# Fitting an antibody to a lysine-rich surface of IspD

How does an antibody grip a surface where lysines crowd around a few hydrophobic side chains? Covering the greasy parts is favorable, but charged groups pulled out of water need new partners. That was the problem posed by this site on IspD, the 2-C-methyl-D-erythritol 4-phosphate cytidylyltransferase of Wigglesworthia glossinidia brevipalpis. All structures and outcomes here were computed rather than measured, so real binding may differ.

The target sequence: MINHPEIIVIFPAAGIGKRMGYKYPKQYIKIKNKTILEHSISLFIDKIYVKKILIAINKKDYWFNKLSILKNKKINIVIGGKSRTESVISALKFVSKVDWVLVHDAVRPCLHKNDLNKLLKVINISPFGAILAAPIYDTVKKSYGNFISHTIKRNKLWRALTPQLFNLKILINCLKIITSKGEIITDESSALEKCGYKLNLVHGRSDNIKITYPEDLNFANFFINNIKE

The starting antibody Fv: VH: QVQLVQSGAEVKKPGSSVKVSCKASGGYFSEYAMHWVRQAPGQGLEWIGYIIPLFGTADYNQKFKDKATITADESTNTAYMELSSLRSEDTAVYYCARQSFRGWEYLFDYWGQGTLVTVSS VL: DIQMTQSPSTLSASVGDRVTITCSASSSISNMHWYQQKPGKAPKLLIYAASSLESGVPARFSGSGSGTEFTLTISSLQPDDFATYYCQQHNSKPYTFGQGTKVEVK

The two are predicted to dock like this:
Amino acid sequence: MINHPEIIVIFPAAGIGKRMGYKYPKQYIKIKNKTILEHSISLFIDKIYVKKILIAINKKDYWFNKLSILKNKKINIVIGGKSRTESVISALKFVSKVDWVLVHDAVRPCLHKNDLNKLLKVINISPFGAILAAPIYDTVKKSYGNFISHTIKRNKLWRALTPQLFNLKILINCLKIITSKGEIITDESSALEKCGYKLNLVHGRSDNIKITYPEDLNFANFFINNIKE
Amino acid sequence: QVQLVQSGAEVKKPGSSVKVSCKASGGYFSEYAMHWVRQAPGQGLEWIGYIIPLFGTADYNQKFKDKATITADESTNTAYMELSSLRSEDTAVYYCARQSFRGWEYLFDYWGQGTLVTVSS
Amino acid sequence: DIQMTQSPSTLSASVGDRVTITCSASSSISNMHWYQQKPGKAPKLLIYAASSLESGVPARFSGSGSGTEFTLTISSLQPDDFATYYCQQHNSKPYTFGQGTKVEVK
């Protein structure tokens, strides 16, 4: 019998704090006639090994239902929570019959196919998972109020990117443990780290940006053109 | 342009094996399923199976699971199909076809030129 | 397995004729395509998703249908259109083709 991996992709897109003066959450801003969310999903949707895409949206999301991507049967929505972690947990309740999940930011529209492929190859060598990451090139300073406390040695430091790849059962268990302890995490890989699991770092491209500030829209517009080349 | 170039025609004796190649150029290889389809002389098209080169795993039509072995080599962008224990009814043109995605559906948009395998004593 | 049955198996026609080929699926499908094959050549995608015309395919070709019944139409047959046509479901494994319809010169 044949087995290739079947993968479920989770997009936390519930938008807590995203309505900072815009008419709608930033993942619905359009670049090249597609929303940032649609760009972030598009690389995954045409992959035969992607069984399902779960998008965790805000309870009061009025924009998602207008997207043509809804017509694709792989796309499923869930109601997210107040935090990224709660949104991922909500989506995980609907995940079954796969060993692997990807978690990807709804506002990272510039992912290259080669980076995704490198990440997914970890399935063949790790029981736990991996993240995309890029090295830090700038000097890193720790702050003390508005003052420099000290310089942090940047060798062996990495910027965590997404997608992040996880063994399903391990991710679920680690998130349950972390949330029962009331711990706050900024990405899902932190939950596995705190539970003692060794995740691989996969060197990804620096142009896999997360749209955070208005100027990032110009960078994303440029980088999306390069993907289509 | 994506191009699929297959190995040349083969004449084989019953009981032997053959390995047909399909080299892809002009596009991505590893993340797309490469399918194999056969056509016996004067007959229709019959799906054999596919491989996803990224994972190195194949899936087969039950009819062919004991006949065909599909592999891929990412370093050369080449998919292979080996047919074992050849019999005269295995005489056919064997095509590779790349799976693509259009209008929210999967389909075969690029085909190799075909490889004739003739099994005769 | 989903069986695809084409009708007719062979069709004799003249240039200028309207040609209609039907394809029936043994169960409801949403993912089916039409291919054209000329002798000694690989199949060529003609119509995808039942009704969408592939780039470079002449407008005289059209597809329609849903569920279990599908139709390929050539509104005015041209010399280049004498070929064998296959429907194909890509809905579930094993992926299956119709037995083919040969369109030949009357």

Residues are numbered sequentially along each chain. Those marked heavy or light are the antibody's, and all others are the target's.

## The first heavy-chain loop

We began with heavy Glu31 to Ser, and predicted binding moved neither up nor down from the start. Glutamate had rested against the target's Lys47 and hydrogen-bonded to Asn117. Serine kept only the Lys47 contact, suggesting that the hydrogen bond was dispensable. The start remained the running best.

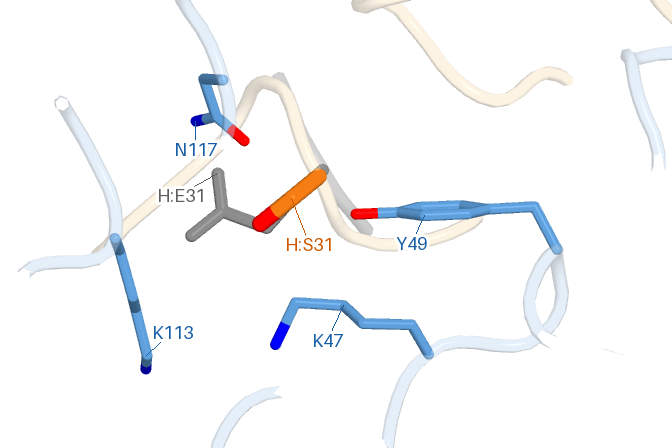
Heavy Glu31 to Ser, with the old side chain gray, the new one orange, and target Lys47, Tyr49, Lys113 and Asn117 blue. Throughout, dashed lines are the polar contacts of just the one model drawn; the discussion ignores those that don't recur across predictions.

The heavy Tyr28 to Trp variant kept its predicted affinity. Tyrosine had leaned on the target's Lys113, which the larger ring only grazed. A new hydrogen bond from the heavy Gly27 backbone to that lysine may have compensated. Tyrosine stayed.

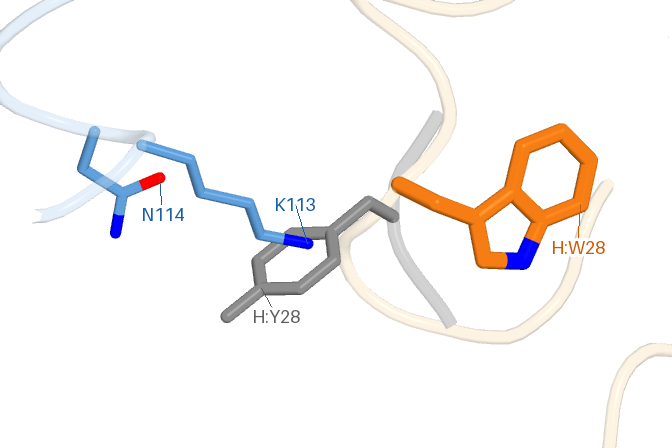
Heavy Tyr28 to Trp, beside target Lys113 and Asn114.

What heavy Glu31 to Asn did to modelled binding was weaken it, and it was dropped. No reliable pose emerged to compare with glutamate's contacts at Lys47 and Asn117. Lost charge alone could not explain the result, since neutral serine had been tolerated.

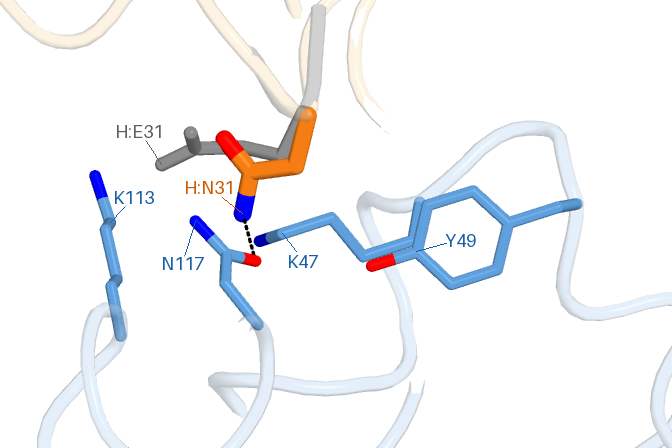
Heavy Glu31 to Asn, with target Lys47, Lys113 and Asn117.

Next came heavy Glu31 to Asp, predicted to bind tighter than the running best. Aspartate, one carbon shorter, touched both Lys47 and Asn117 and exchanged the Asn117 hydrogen bond for a salt bridge to Lys47. Given the serine and asparagine results, the likely advantage was a negative charge held at the right distance. This became the running best.

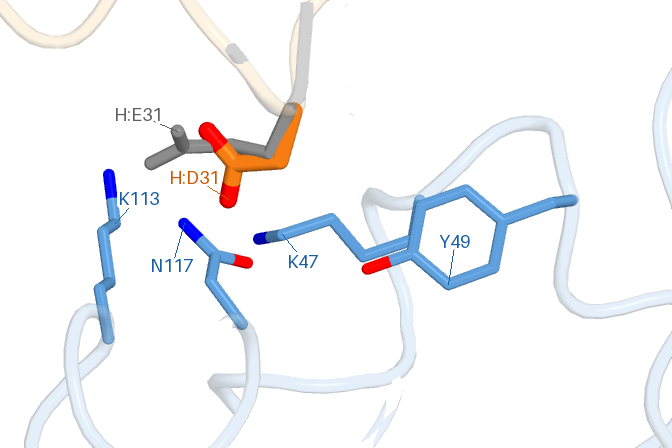
Heavy Glu31 to Asp, with target Lys47, Lys113 and Asn117.

## The third and first heavy-chain loops

After heavy Phe101 to His, computed binding moved sharply downward. Phenylalanine, which was retained, lay against the target's Ile45 and Asp46. A smaller, more polar ring may have suited the isoleucine poorly, but the variant could not be placed with confidence.

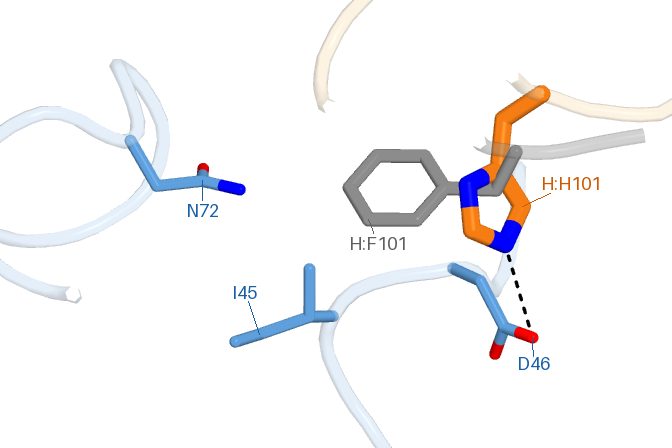
Heavy Phe101 to His, near target Ile45, Asp46 and Asn72.

The heavy Phe101 to Trp variant lost predicted affinity and was set aside. The indole kept Asp46 but let go of Ile45, while nearby heavy Trp104 lost both Ile45 and Ile69. The extra bulk seemed to disturb the loop's hydrophobic packing.

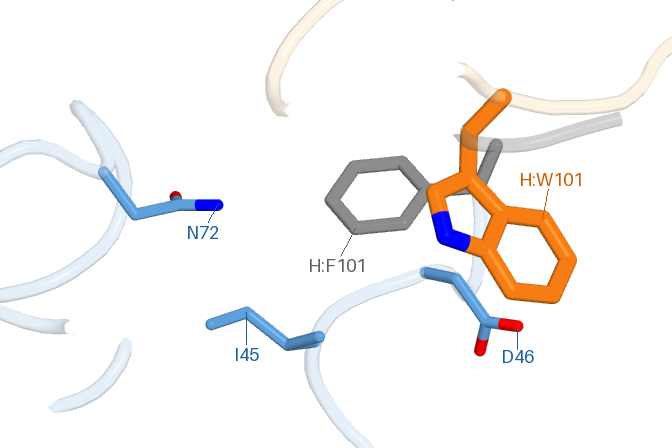
Heavy Phe101 to Trp, near target Ile45, Asp46 and Asn72.

Heavy Tyr28 to Trp, now alongside heavy Asp31, left expected binding about where it was. Tyrosine had touched Lys113 and Glu229, whereas tryptophan merely brushed the lysine. Those contacts apparently counted for little, and the running best stood.

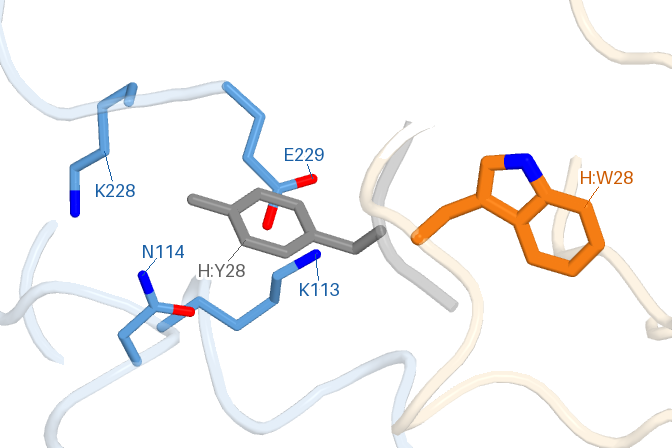
Heavy Tyr28 to Trp, with target Lys113, Asn114, Lys228 and Glu229.

Then came heavy Phe101 to Tyr, probably tighter than the running best according to the model. The ring preserved the Ile45 and Asp46 contacts and added a hydrogen bond to Asn72. Heavy Glu105 also gained a salt bridge to Lys73, though heavy Trp104 lost Ile45. Unlike histidine or tryptophan, tyrosine offered phenylalanine's shape plus a hydroxyl, plausibly matching a greasy spot with a polar rim. It was carried forward.

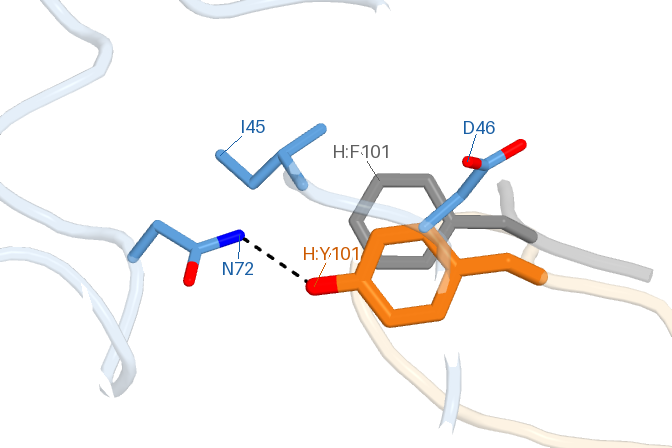
Heavy Phe101 to Tyr, near target Ile45, Asp46 and Asn72.

## Around the target's amino terminus

With heavy Ile52 to Tyr, in the second heavy-chain loop, predicted binding moved downward. Isoleucine had nestled among His4, Ile48 and Tyr49, and tyrosine held only the last two. Heavy Tyr50 also lost its packing against His4, and heavy Leu54 against Tyr49, as though the ring had crowded its neighbors. Isoleucine stayed.

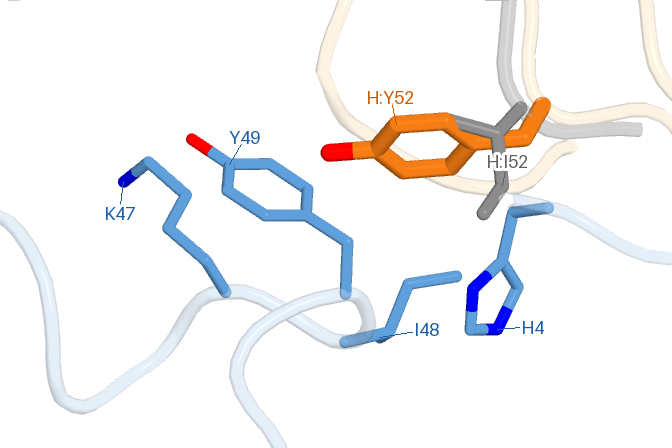
Heavy Ile52 to Tyr, among target His4, Lys47, Ile48 and Tyr49.

The light Lys93 to Phe variant, in the third light-chain loop, kept roughly the same computed affinity. Lysine had made no lasting contact, while phenylalanine reached the target's Ile2. Heavy Asp59 also picked up Ile2 and a hydrogen bond to the Asn3 backbone. These additions brought no clear benefit, and the replacement was not kept.

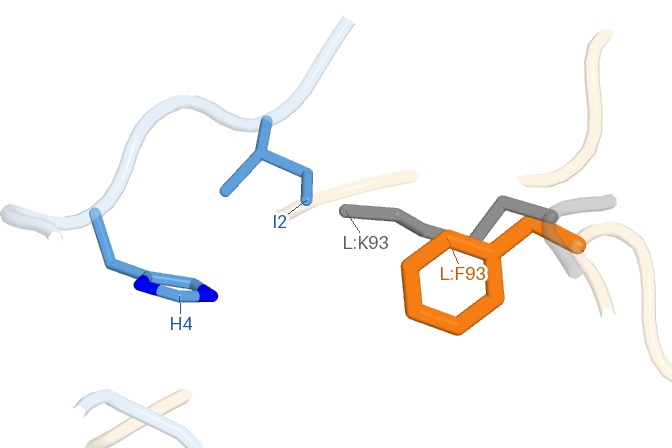
Light Lys93 to Phe, beside target Ile2 and His4.

What light Lys93 to Tyr did to predicted binding was strengthen it slightly. This ring also met Ile2, and heavy Asp59 made the same new contacts plus a further hydrogen bond to Asn3. The more polar ring may have suited this edge, although no bond from its hydroxyl explained the small difference. The variant became the running best.

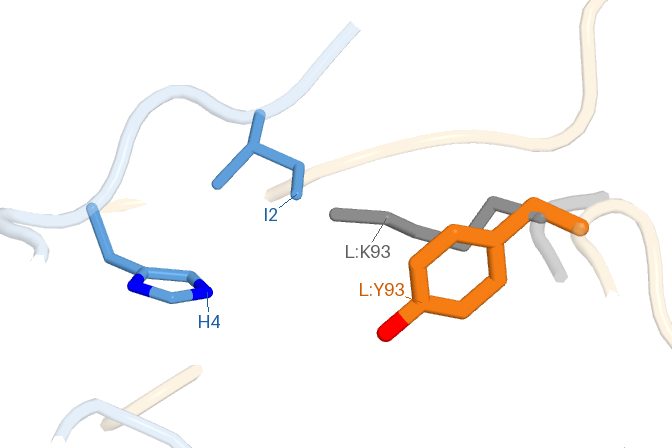
Light Lys93 to Tyr, beside target Ile2 and His4.

After heavy Asp59 to Val, modelled binding hardly moved. Aspartate had packed against Ile2 and Asn3 and hydrogen-bonded to the latter, while valine only skimmed the target's first four residues. Perhaps those bonds were worth little more than bonds to water, or new contacts from heavy Tyr28 to Asn114 and Lys228 offset them. Aspartate remained.

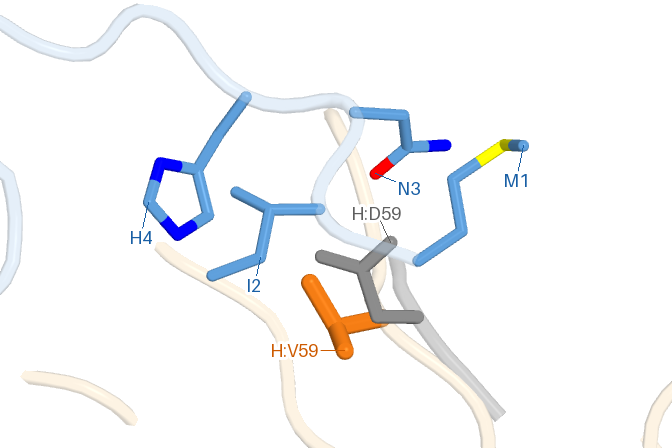
Heavy Asp59 to Val, along target Met1, Ile2, Asn3 and His4.

## Aromatic rings facing the target's helices

The heavy Trp104 to Ala variant kept its expected affinity. Tryptophan had spread across Ser68, Ile69, Lys71 and Asn72, whereas alanine scarcely reached Asn72 and Lys73. Heavy Tyr101 gained packing against Asn72 and Lys74, possibly making up the difference. A broad contact was apparently not an essential one, though the running best kept its tryptophan.

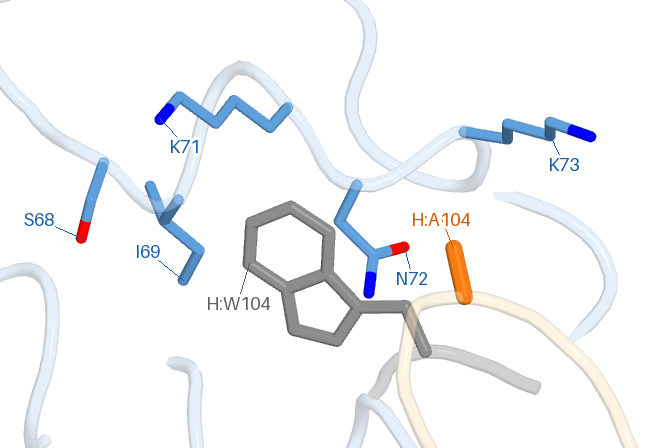
Heavy Trp104 to Ala, facing target Ser68, Ile69, Lys71, Asn72 and Lys73.

Then came heavy Phe55 to Leu, predicted to be far looser than the running best, and it was discarded. From the second heavy-chain loop, phenylalanine had contacted Pro5, Tyr49 and Leu120. Leucine yielded no trustworthy pose, so we could only infer that this hydrophobic cluster needed a broad, flat ring.

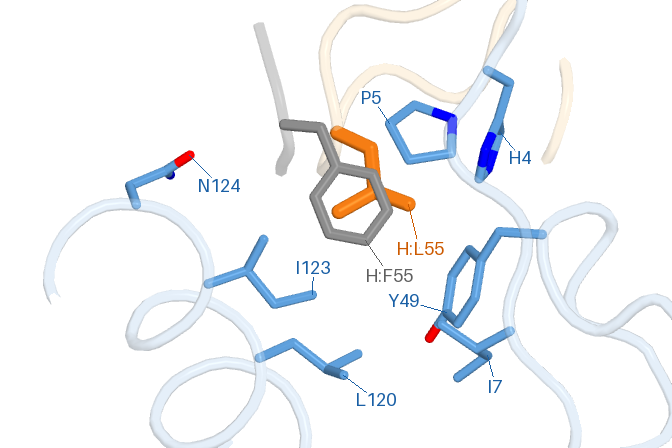
Heavy Phe55 to Leu, among target Pro5, Tyr49, Leu120 and Ile123.

## The whole interface

The overall best carried heavy Glu31 to Asp, heavy Phe101 to Tyr and light Lys93 to Tyr. Its predicted binding was far better than the start's, and its interface was modelled with moderate confidence.

Its sequence: VH: QVQLVQSGAEVKKPGSSVKVSCKASGGYFSDYAMHWVRQAPGQGLEWIGYIIPLFGTADYNQKFKDKATITADESTNTAYMELSSLRSEDTAVYYCARQSYRGWEYLFDYWGQGTLVTVSS VL: DIQMTQSPSTLSASVGDRVTITCSASSSISNMHWYQQKPGKAPKLLIYAASSLESGVPARFSGSGSGTEFTLTISSLQPDDFATYYCQQHNSYPYTFGQGTKVEVK

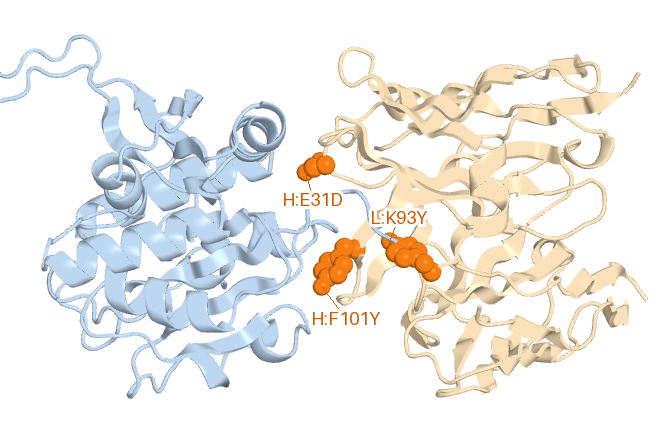
The final complex, with the target pale blue, the antibody pale orange and the side chains that differ from the start as orange spheres.

So what did this target want? The predictions favored a hydrophobic center, with compact heavy Ile52 and aromatic heavy Phe55 around the target's Tyr49. Beside it, they favored a short acid at heavy position 31, which in the final model paired with both Lys47 and Lys113, and tyrosine at heavy position 101, covering Ile45 while bonding to Asn72. Tyrosine at light position 93 added a little. Heavy positions 28, 59 and 104 tolerated the replacements tried, while other contacts, including heavy Leu54 and heavy Tyr106, went untested.

The predictions argued against asparagine at heavy 31, a bulky ring at heavy 52 and tryptophan at heavy 101, and most strongly against histidine at heavy 101 or leucine at heavy 55. They favored preserving the shapes that fitted the hydrophobic patches, with polar groups placed where a partner lay within reach.